How can a binder grip a surface where oily side chains lie among charged groups and exposed backbone? It has to cover the hydrophobic patches without stranding polar atoms away from water. That is the problem posed by the strands and loops of this site on a DUF427 domain-containing protein from Paracoccaceae.

Target sequence: MTDASDHTGLDLTIRPAEGKWVAYTGGAIYAETSAAIELVAGDLPPVIFFPRADVAMAFFDRSSKATHAPGMGEATHFSIDAKSKVLDSAALSYEAPEAGAEAIRDYVTFNTDVVTVEKH

The binder is a nanobody, with binding loops called CDR1, CDR2 and CDR3, and it starts as: QVQLVESGGGLVQAGGSLRLSCAVSGRGASRYDMGWFRQAPGKEREFVATISLRLGETLYADSVKGRFTISRDTAKNMVFLQMNSLKIEDTALYYCAVGRPRYFVGPWDEEDVDYWGQGTQVTVSS

Structure prediction before any mutation:
């Protein structure tokens, strides 16, 4: 038997997120959209992805951090240059996703530990 | 409340491989990010690797990157560390650790850990 399936994650579903979504911190809005996509893993709260066109990318810098998620691919990480400080590890995007995650190519999701993501 | 039990440690020659396992049990055991630390004799305990719950993202300490692989089995609430190309400096007591899930994976400090295992000894000989 091969050892190729030694590691398992939660089942992932990618689907349109209903409603209007906003990502903000420190009094600044970094994304606002009615066309969000949600990634659902089991019964965990959804991960909300914003279309890149609806994200204030001018405040984002690519970081050297590179992570990998099975089924998604390599994540590009961003810091956000906020007025009073740089928010490290504040957002990520899958810019070359694996086939099962093509729907979220170039979308941006935010680290909710440092950025508030709300449905309005 | 949460218990962590490591296994798979032992004596191995340099260049060899070992696979560590950690079984996580108790209330809410399936709801954690998981990771590994190690402590060599006379040194501070150091971060080795972590795998996130939400996206399964992995991150490794530079000293083990390319040689070690972390993985998890969600159905069995287990986390694994595959250690290849072992070096004498990998000799340490290896601790399984769990922490509350973060949206993005990042390096862990000890204060990020909610529960520790007892540790399993890995000894690499020349």
């Amino acid at each position: 038997m091969t050892d190729a399936s030694d590691h398992t994650g939660l089942d992932l579903t990618i689907r349109p997120a209903e409603g209007k979504w906003v990502a903000y911190t420190g009094g600044a809005i970094y994304a606002e959209t009615s066309a969000a996509i949600e990634l659902v893993a089991g019964d965990l709260p959804p991960v909300i992805f914003f279309p890149r066109a609806d994200v204030a990318m001018a405040f984002f810098d690519r970081s050297s951090k590179a992570t990998h998620a099975p089924g998604m691919g390599e994540a590009t990480h961003f810091s956000i240059d906020a007025k009073s400080k740089v928010l490290d590890s504040a957002a990520l995007s899958y810019e070359a996703p694996e086939a099962g995650a093509e729907a979220i190519r170039d979308y941006v999701t935010f680290n909710t530990d440092v950025v508030t993501v709300e449905k309005h | 409340q949460v218990q962590l039990v490591e296994s798979g440690g032992g004596l191995v020659q340099a260049g060899g491989s070992l696979r560590l396992s950690c079984a996580v049990s108790g209330r809410g055991a399936s709801r954690y990010d998981m990771g590994w630390f190690r402590q060599a004799p006379g040194k501070e305990r150091e971060f080795v690797a972590t795998i996130s719950l939400r996206l399964g993202e992995t991150l490794y300490a530079d000293s083990v990157k390319g040689r070690f692989t972390i993985s998890r089995d969600t159905a069995k609430n287990m986390v694994f560390l595959q250690m290849n190309s072992l070096k004498i400096e990998d000799t340490a007591l290896y601790y399984c650790a769990v922490g509350r899930p973060r949206y993005f994976v990042g390096p862990w400090d000890e204060e990020d850990v909610d529960y520790w295992g007892q540790g399993t000894q890995v000894t690499v000989s020349s």

Residues are numbered sequentially along each chain, not by an antibody scheme. All structures and binding effects described here are computed predictions rather than measurements.

## Arg102 to Pro

Binder Arg102, in CDR3, only grazes target Asp113. Would a variant with proline here be expected to beat the starting design?

Probably not; it falls short, and arginine stays. The variant cannot be placed reliably on the target, so contacts offer no explanation. Losing a positive charge near Asp113 or constraining the loop could be responsible.

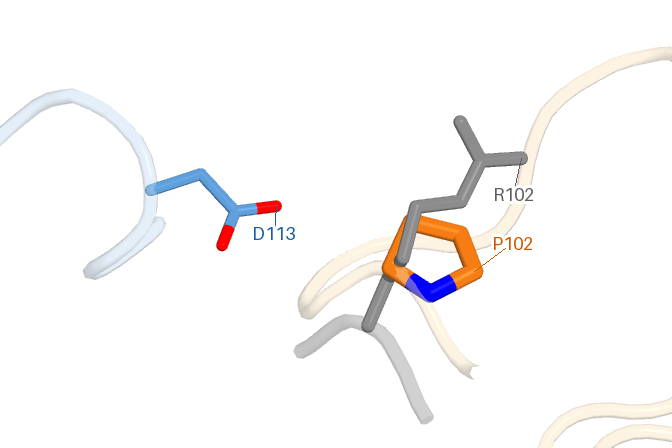
Arg102 to Pro beside target Asp113, with the old side chain gray, the new one orange and the target blue. Throughout, dashed lines are the polar contacts of just the one model drawn; the discussion ignores those that don't recur across predictions.

## Gly56 to Ala

In CDR2, binder Gly56 brushes target His68, Ala69 and Pro70. With alanine, is predicted binding tighter, looser or the same?

Tighter, and this becomes the best design so far. Ala56 rests against target Thr8 and Pro70, while binder Leu55 gains contact with target Leu12 and Ala69. The added methyl probably fills a small gap and steadies the loop.

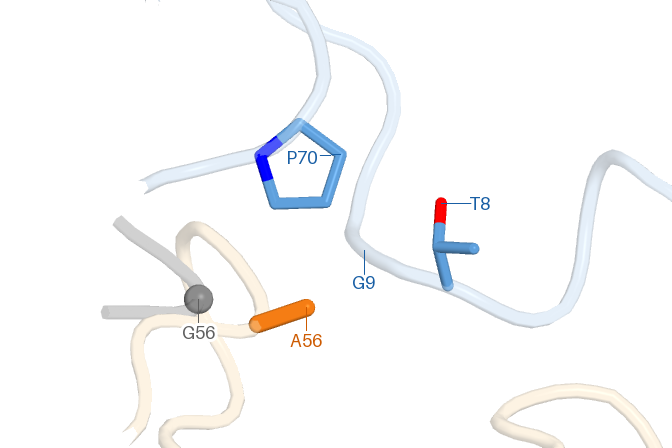
Gly56 to Ala with target Thr8, Gly9 and Pro70.

## Leu53 to Ile

Binder Leu53, in CDR2, lies against target Leu10 and Leu44. Does its isomer isoleucine bring a gain, a loss or no change?

A predicted loss, so leucine stays. Ile53 keeps Leu10 but loses Leu44, although binder Tyr103 gains a hydrogen bond to the backbone of target Pro46. Branching nearer the backbone seems to leave the side chain unable to span both leucines.

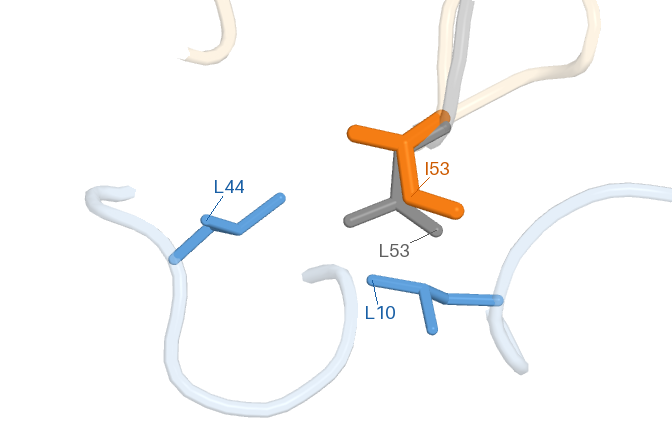
Leu53 to Ile with target Leu10 and Leu44.

## Pro107 to Asp

Binder Pro107, in CDR3, has no lasting contact with the target. Does swapping it for aspartate weaken the interaction?

Yes, the modelled interaction weakens, and the swap is dropped. Asp107 finds no steady partner either, and binder Ala56 loses target Thr8. Local contacts do not explain this; proline may help shape the loop.

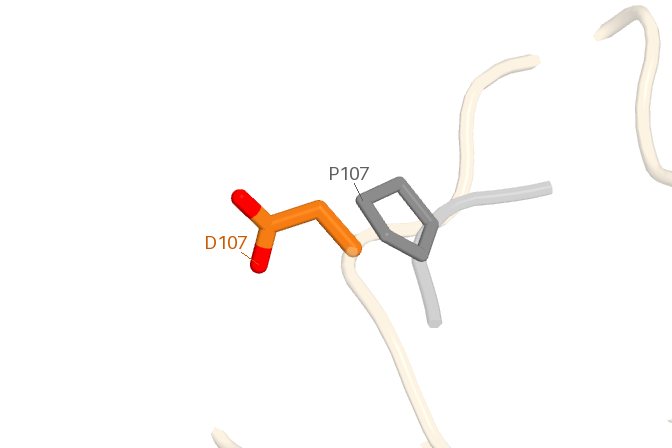
Pro107 to Asp, with no target residue near enough to draw.

## Leu55 to Asp

Binder Leu55, in CDR2, nestles against target Leu12, Leu39 and Ala69. What would you expect aspartate to do to binding?

It is predicted to weaken it, so leucine remains. Asp55 holds no steady contact, and the binder sits differently on the target. Burying a charge among hydrophobic side chains is costly, which likely drives the shift.

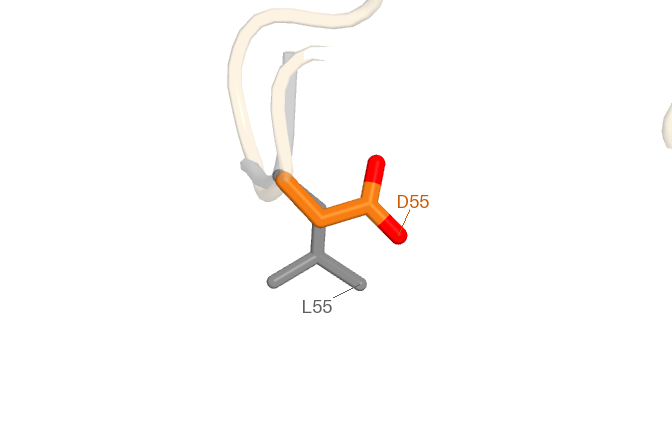
Leu55 to Asp, with the old binder laid onto the new pose and no target residue near enough to draw.

## Arg54 to Ser

Binder Arg54, in CDR2, lies along target Ala41, Leu44 and Val47. It also hydrogen-bonds to the backbone of target Pro45 and pairs backbone to backbone with Leu10. If built, would a serine variant outdo the best design so far?

Probably not; it is predicted to fall far short and is set aside. No dependable bound arrangement emerges. Serine is presumably too short to replace arginine's combination of a long packing surface and a polar tip.

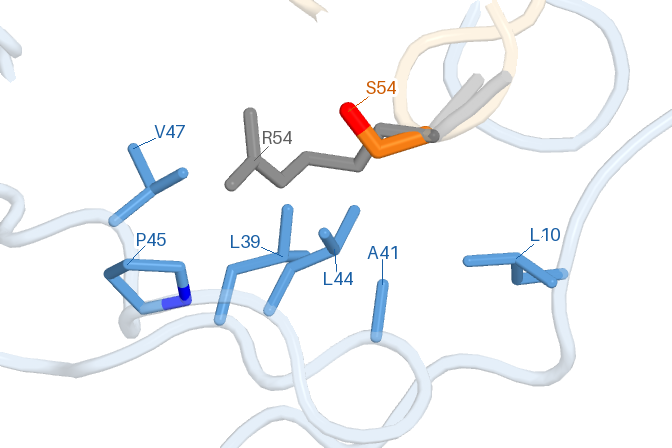
Arg54 to Ser, laid onto the earlier pose, with target Leu10, Ala41, Leu44, Pro45 and Val47.

## Tyr103 to Arg

In CDR3, binder Tyr103 touches target Val47, Phe110, Asn111 and Thr112 and hydrogen-bonds to the backbone of Ile48. What is your verdict on arginine: tighter, looser or the same?

About the same in the prediction, so tyrosine stays. Arg103 touches and hydrogen-bonds to target Thr112, while binder Ala56 loses target Thr8. Giving up the ring's contacts at so little cost suggests they are not essential, or that the new bond compensates.

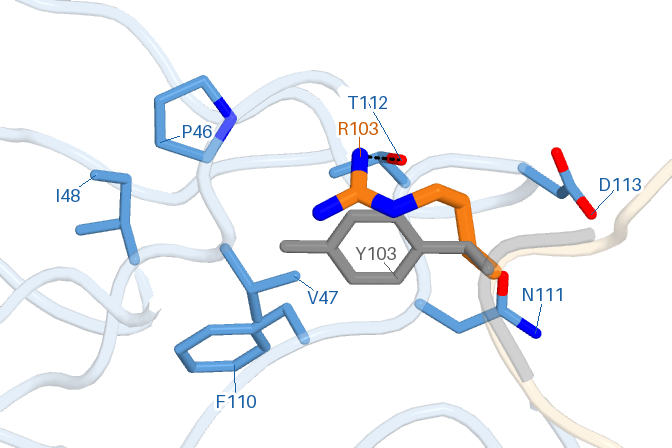
Tyr103 to Arg with target Val47, Ile48, Phe110, Asn111 and Thr112.

## Ala56 to Leu

Binder Ala56 sits against target Thr8 and Pro70. Is the larger leucine a gain, a loss or neither?

A large computed loss, and alanine is kept. Leu56 meets target Leu10 instead. Binder Thr58 gains a hydrogen bond to the backbone of target His68, but binder Leu53, Arg54 and Leu55 lose their packing with target Leu10, Leu44 and Leu12, respectively. A space that suits a methyl apparently cannot take leucine without displacing its neighbours.

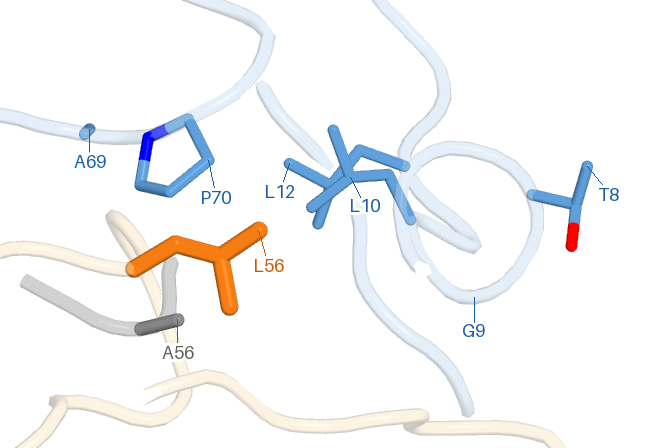
Ala56 to Leu with target Thr8, Leu10, Leu12 and Pro70.

## Leu53 to Ser

Binder Leu53 bridges target Leu10 and Leu44. Does serine here weaken the interaction?

Yes, predicted binding weakens sharply, and the swap is discarded. The variant has no trustworthy placement, but a small polar side chain would plausibly cover the two leucines poorly.

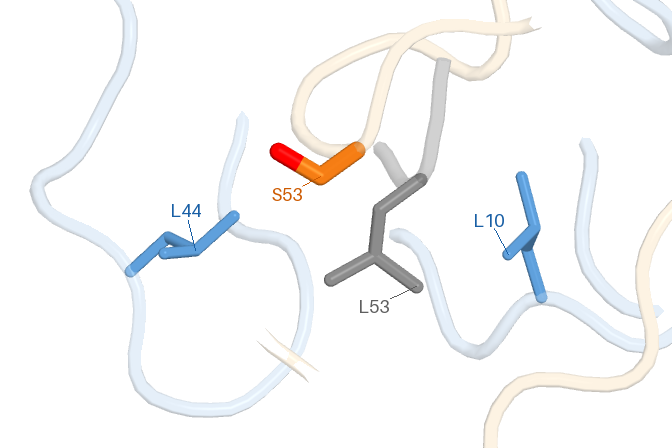
Leu53 to Ser with target Leu10 and Leu44.

## Phe104 to Tyr

Binder Phe104, in CDR3, is surrounded by target Ser89, Ala91, Leu92, Thr109, Phe110 and Asn111. What, if anything, should tyrosine's extra hydroxyl do to binding?

It is expected to weaken it greatly, so phenylalanine stays. Tyr104 hydrogen-bonds to target His77 and the backbones of Ser89 and Ala91, yet leaves Thr109 and Phe110. Binder Tyr103 loses target Val47 and Phe110, and binder Val105 loses its backbone hydrogen bond to target Lys65. Accommodating the hydroxyl seems to shift the loop, costing more than the new bonds repay.

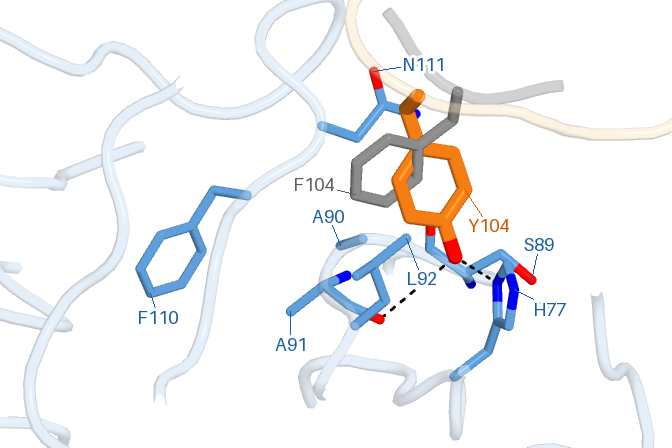
Phe104 to Tyr with target His77, Ser89, Ala91, Leu92, Phe110 and Asn111.

## Thr58 to Ser

Binder Thr58, in CDR2, makes only glancing contact with target Thr67 and His68. Would a serine variant bind better than the best design so far?

Probably not; it is predicted to be far worse, and threonine remains. No reliable complex emerges, and the light contacts do not explain so large an effect. Threonine's branch may support the local backbone shape.

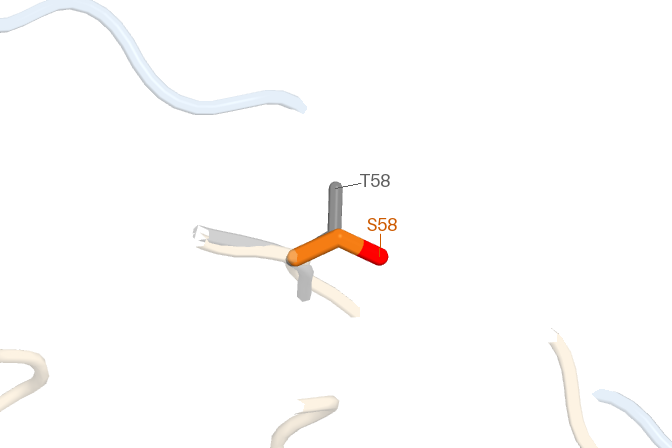
Thr58 to Ser, laid onto the earlier pose, with no target residue near enough to draw.

## Tyr103 to Pro

Binder Tyr103 still contacts target Val47, Phe110, Asn111, Thr112 and the Ile48 backbone. Does proline make binding tighter, looser or no different?

Tighter, by prediction, and the swap is carried forward with Ala56. Pro103 lies against target Asn111, Thr112 and Asp113, without tyrosine's hydrogen bond. Since arginine roughly matches tyrosine, proline's advantage may come from holding the backbone in a suitable bend.

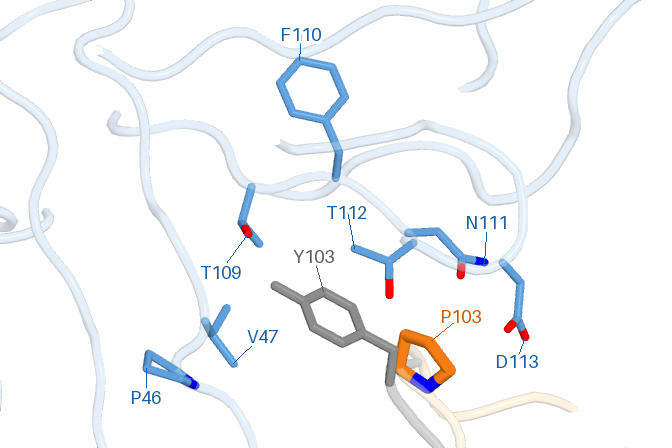
Tyr103 to Pro with target Val47, Phe110, Asn111, Thr112 and Asp113.

## Gly106 to Met

Binder Gly106, in CDR3, scarcely reaches target Lys65. Gain, loss or no change from methionine?

A predicted gain, making this the best design so far. Met106 settles against target Ser89 and Asn111. Binder Leu59 gains target Thr67, binder Arg102 forms a salt bridge with target Asp113, and binder Pro103 trades Asp113 for target Val47. Binder Phe104 loses contact with target Ala90, and binder Val105 its backbone bond to Lys65. The flexible side chain probably covers surface that glycine leaves bare, though the rearrangement may also contribute.

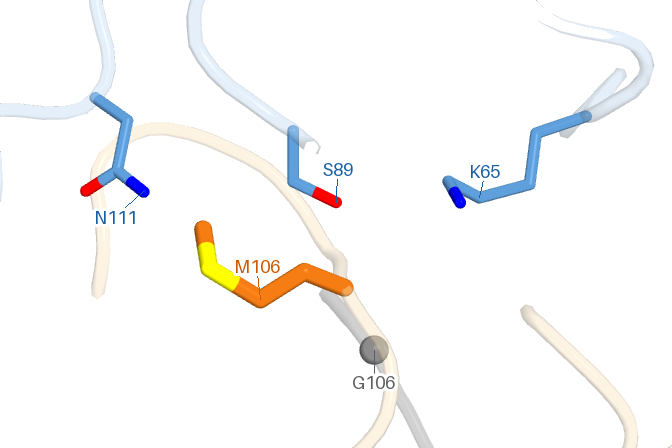
Gly106 to Met with target Lys65, Ser89 and Asn111.

## Pro103 to Leu

Binder Pro103 now leans on target Val47. Does leucine weaken the interaction?

Yes, the computed interaction weakens, so proline stays. Leu103 still touches Val47, and binder Phe104 and Val105 regain the contacts just lost. In CDR2, however, Leu55 loses target Leu39, Leu59 loses target Thr67, and Thr58 loses a backbone hydrogen bond with target His68. Proline's shape may let both loops seat together.

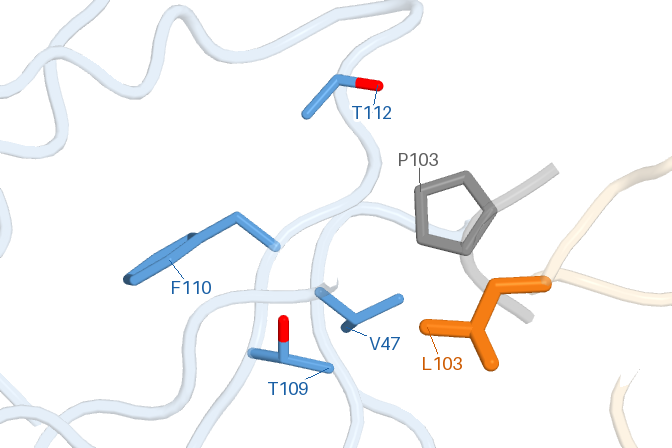
Pro103 to Leu with target Val47, Thr109, Phe110 and Thr112.

## Leu53 to Ala

Binder Leu53 presses on target Leu10 and Leu44 and shares a backbone hydrogen bond with Leu10. What would you expect alanine to do?

Predicted binding becomes much weaker, and leucine is retained. Ala53 only skims target Thr8, Leu10 and Leu44. Amid other shifts, binder Arg31 picks up Leu44, but binder Arg54 loses its backbone bond to Leu10. Together with isoleucine and serine, this suggests that the position needs leucine's reach as well as its hydrophobicity.

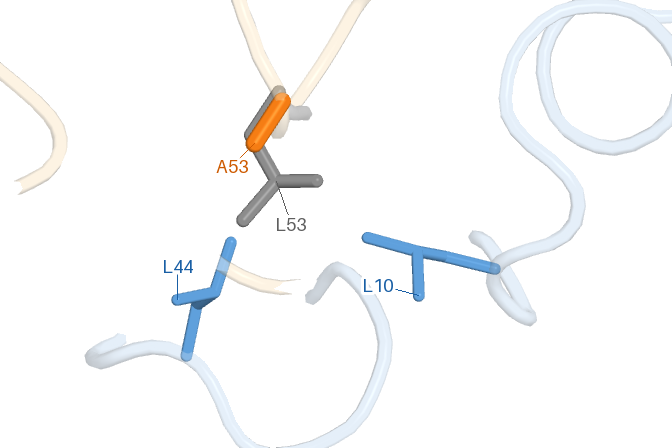
Leu53 to Ala with target Leu10 and Leu44.

## What the predictions favor

The best design overall combines Gly56 to Ala, Tyr103 to Pro and Gly106 to Met. It is predicted to bind far better than the start, with a confidently modelled interface.

Final sequence: QVQLVESGGGLVQAGGSLRLSCAVSGRGASRYDMGWFRQAPGKEREFVATISLRLAETLYADSVKGRFTISRDTAKNMVFLQMNSLKIEDTALYYCAVGRPRPFVMPWDEEDVDYWGQGTQVTVSS

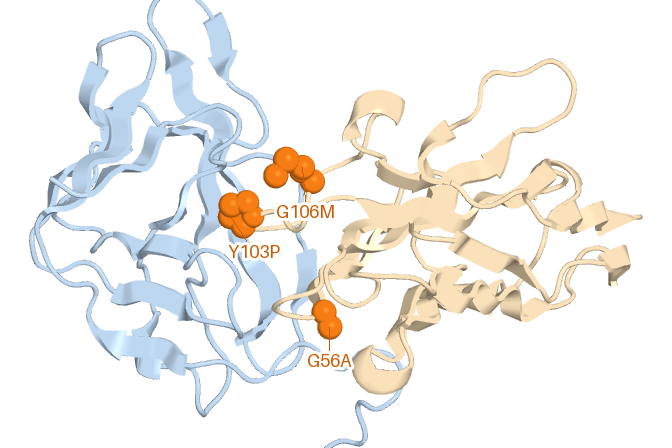
The final complex, with the target pale blue, the binder pale orange and the changed side chains as orange spheres.

CDR2 and CDR3 carry most of the interface. In the binder's CDR2, the predictions favor leucines at 53 and 55 against the target's leucines, arginine at 54 for both packing and hydrogen bonding, a small alanine at 56 and threonine at 58. In CDR3 they favor arginine at 102 near target Asp113, prolines at 103 and 107, phenylalanine at 104 and methionine at 106.

They disfavor shortening or rebranching binder Leu53, trimming Arg54 or Thr58 to serine, aspartate at 55 or 107, bulk at 56, proline at 102, leucine in place of Pro103 and a hydroxyl on Phe104. On this target, close fit and loop shape appear to count for more than added hydrogen bonds.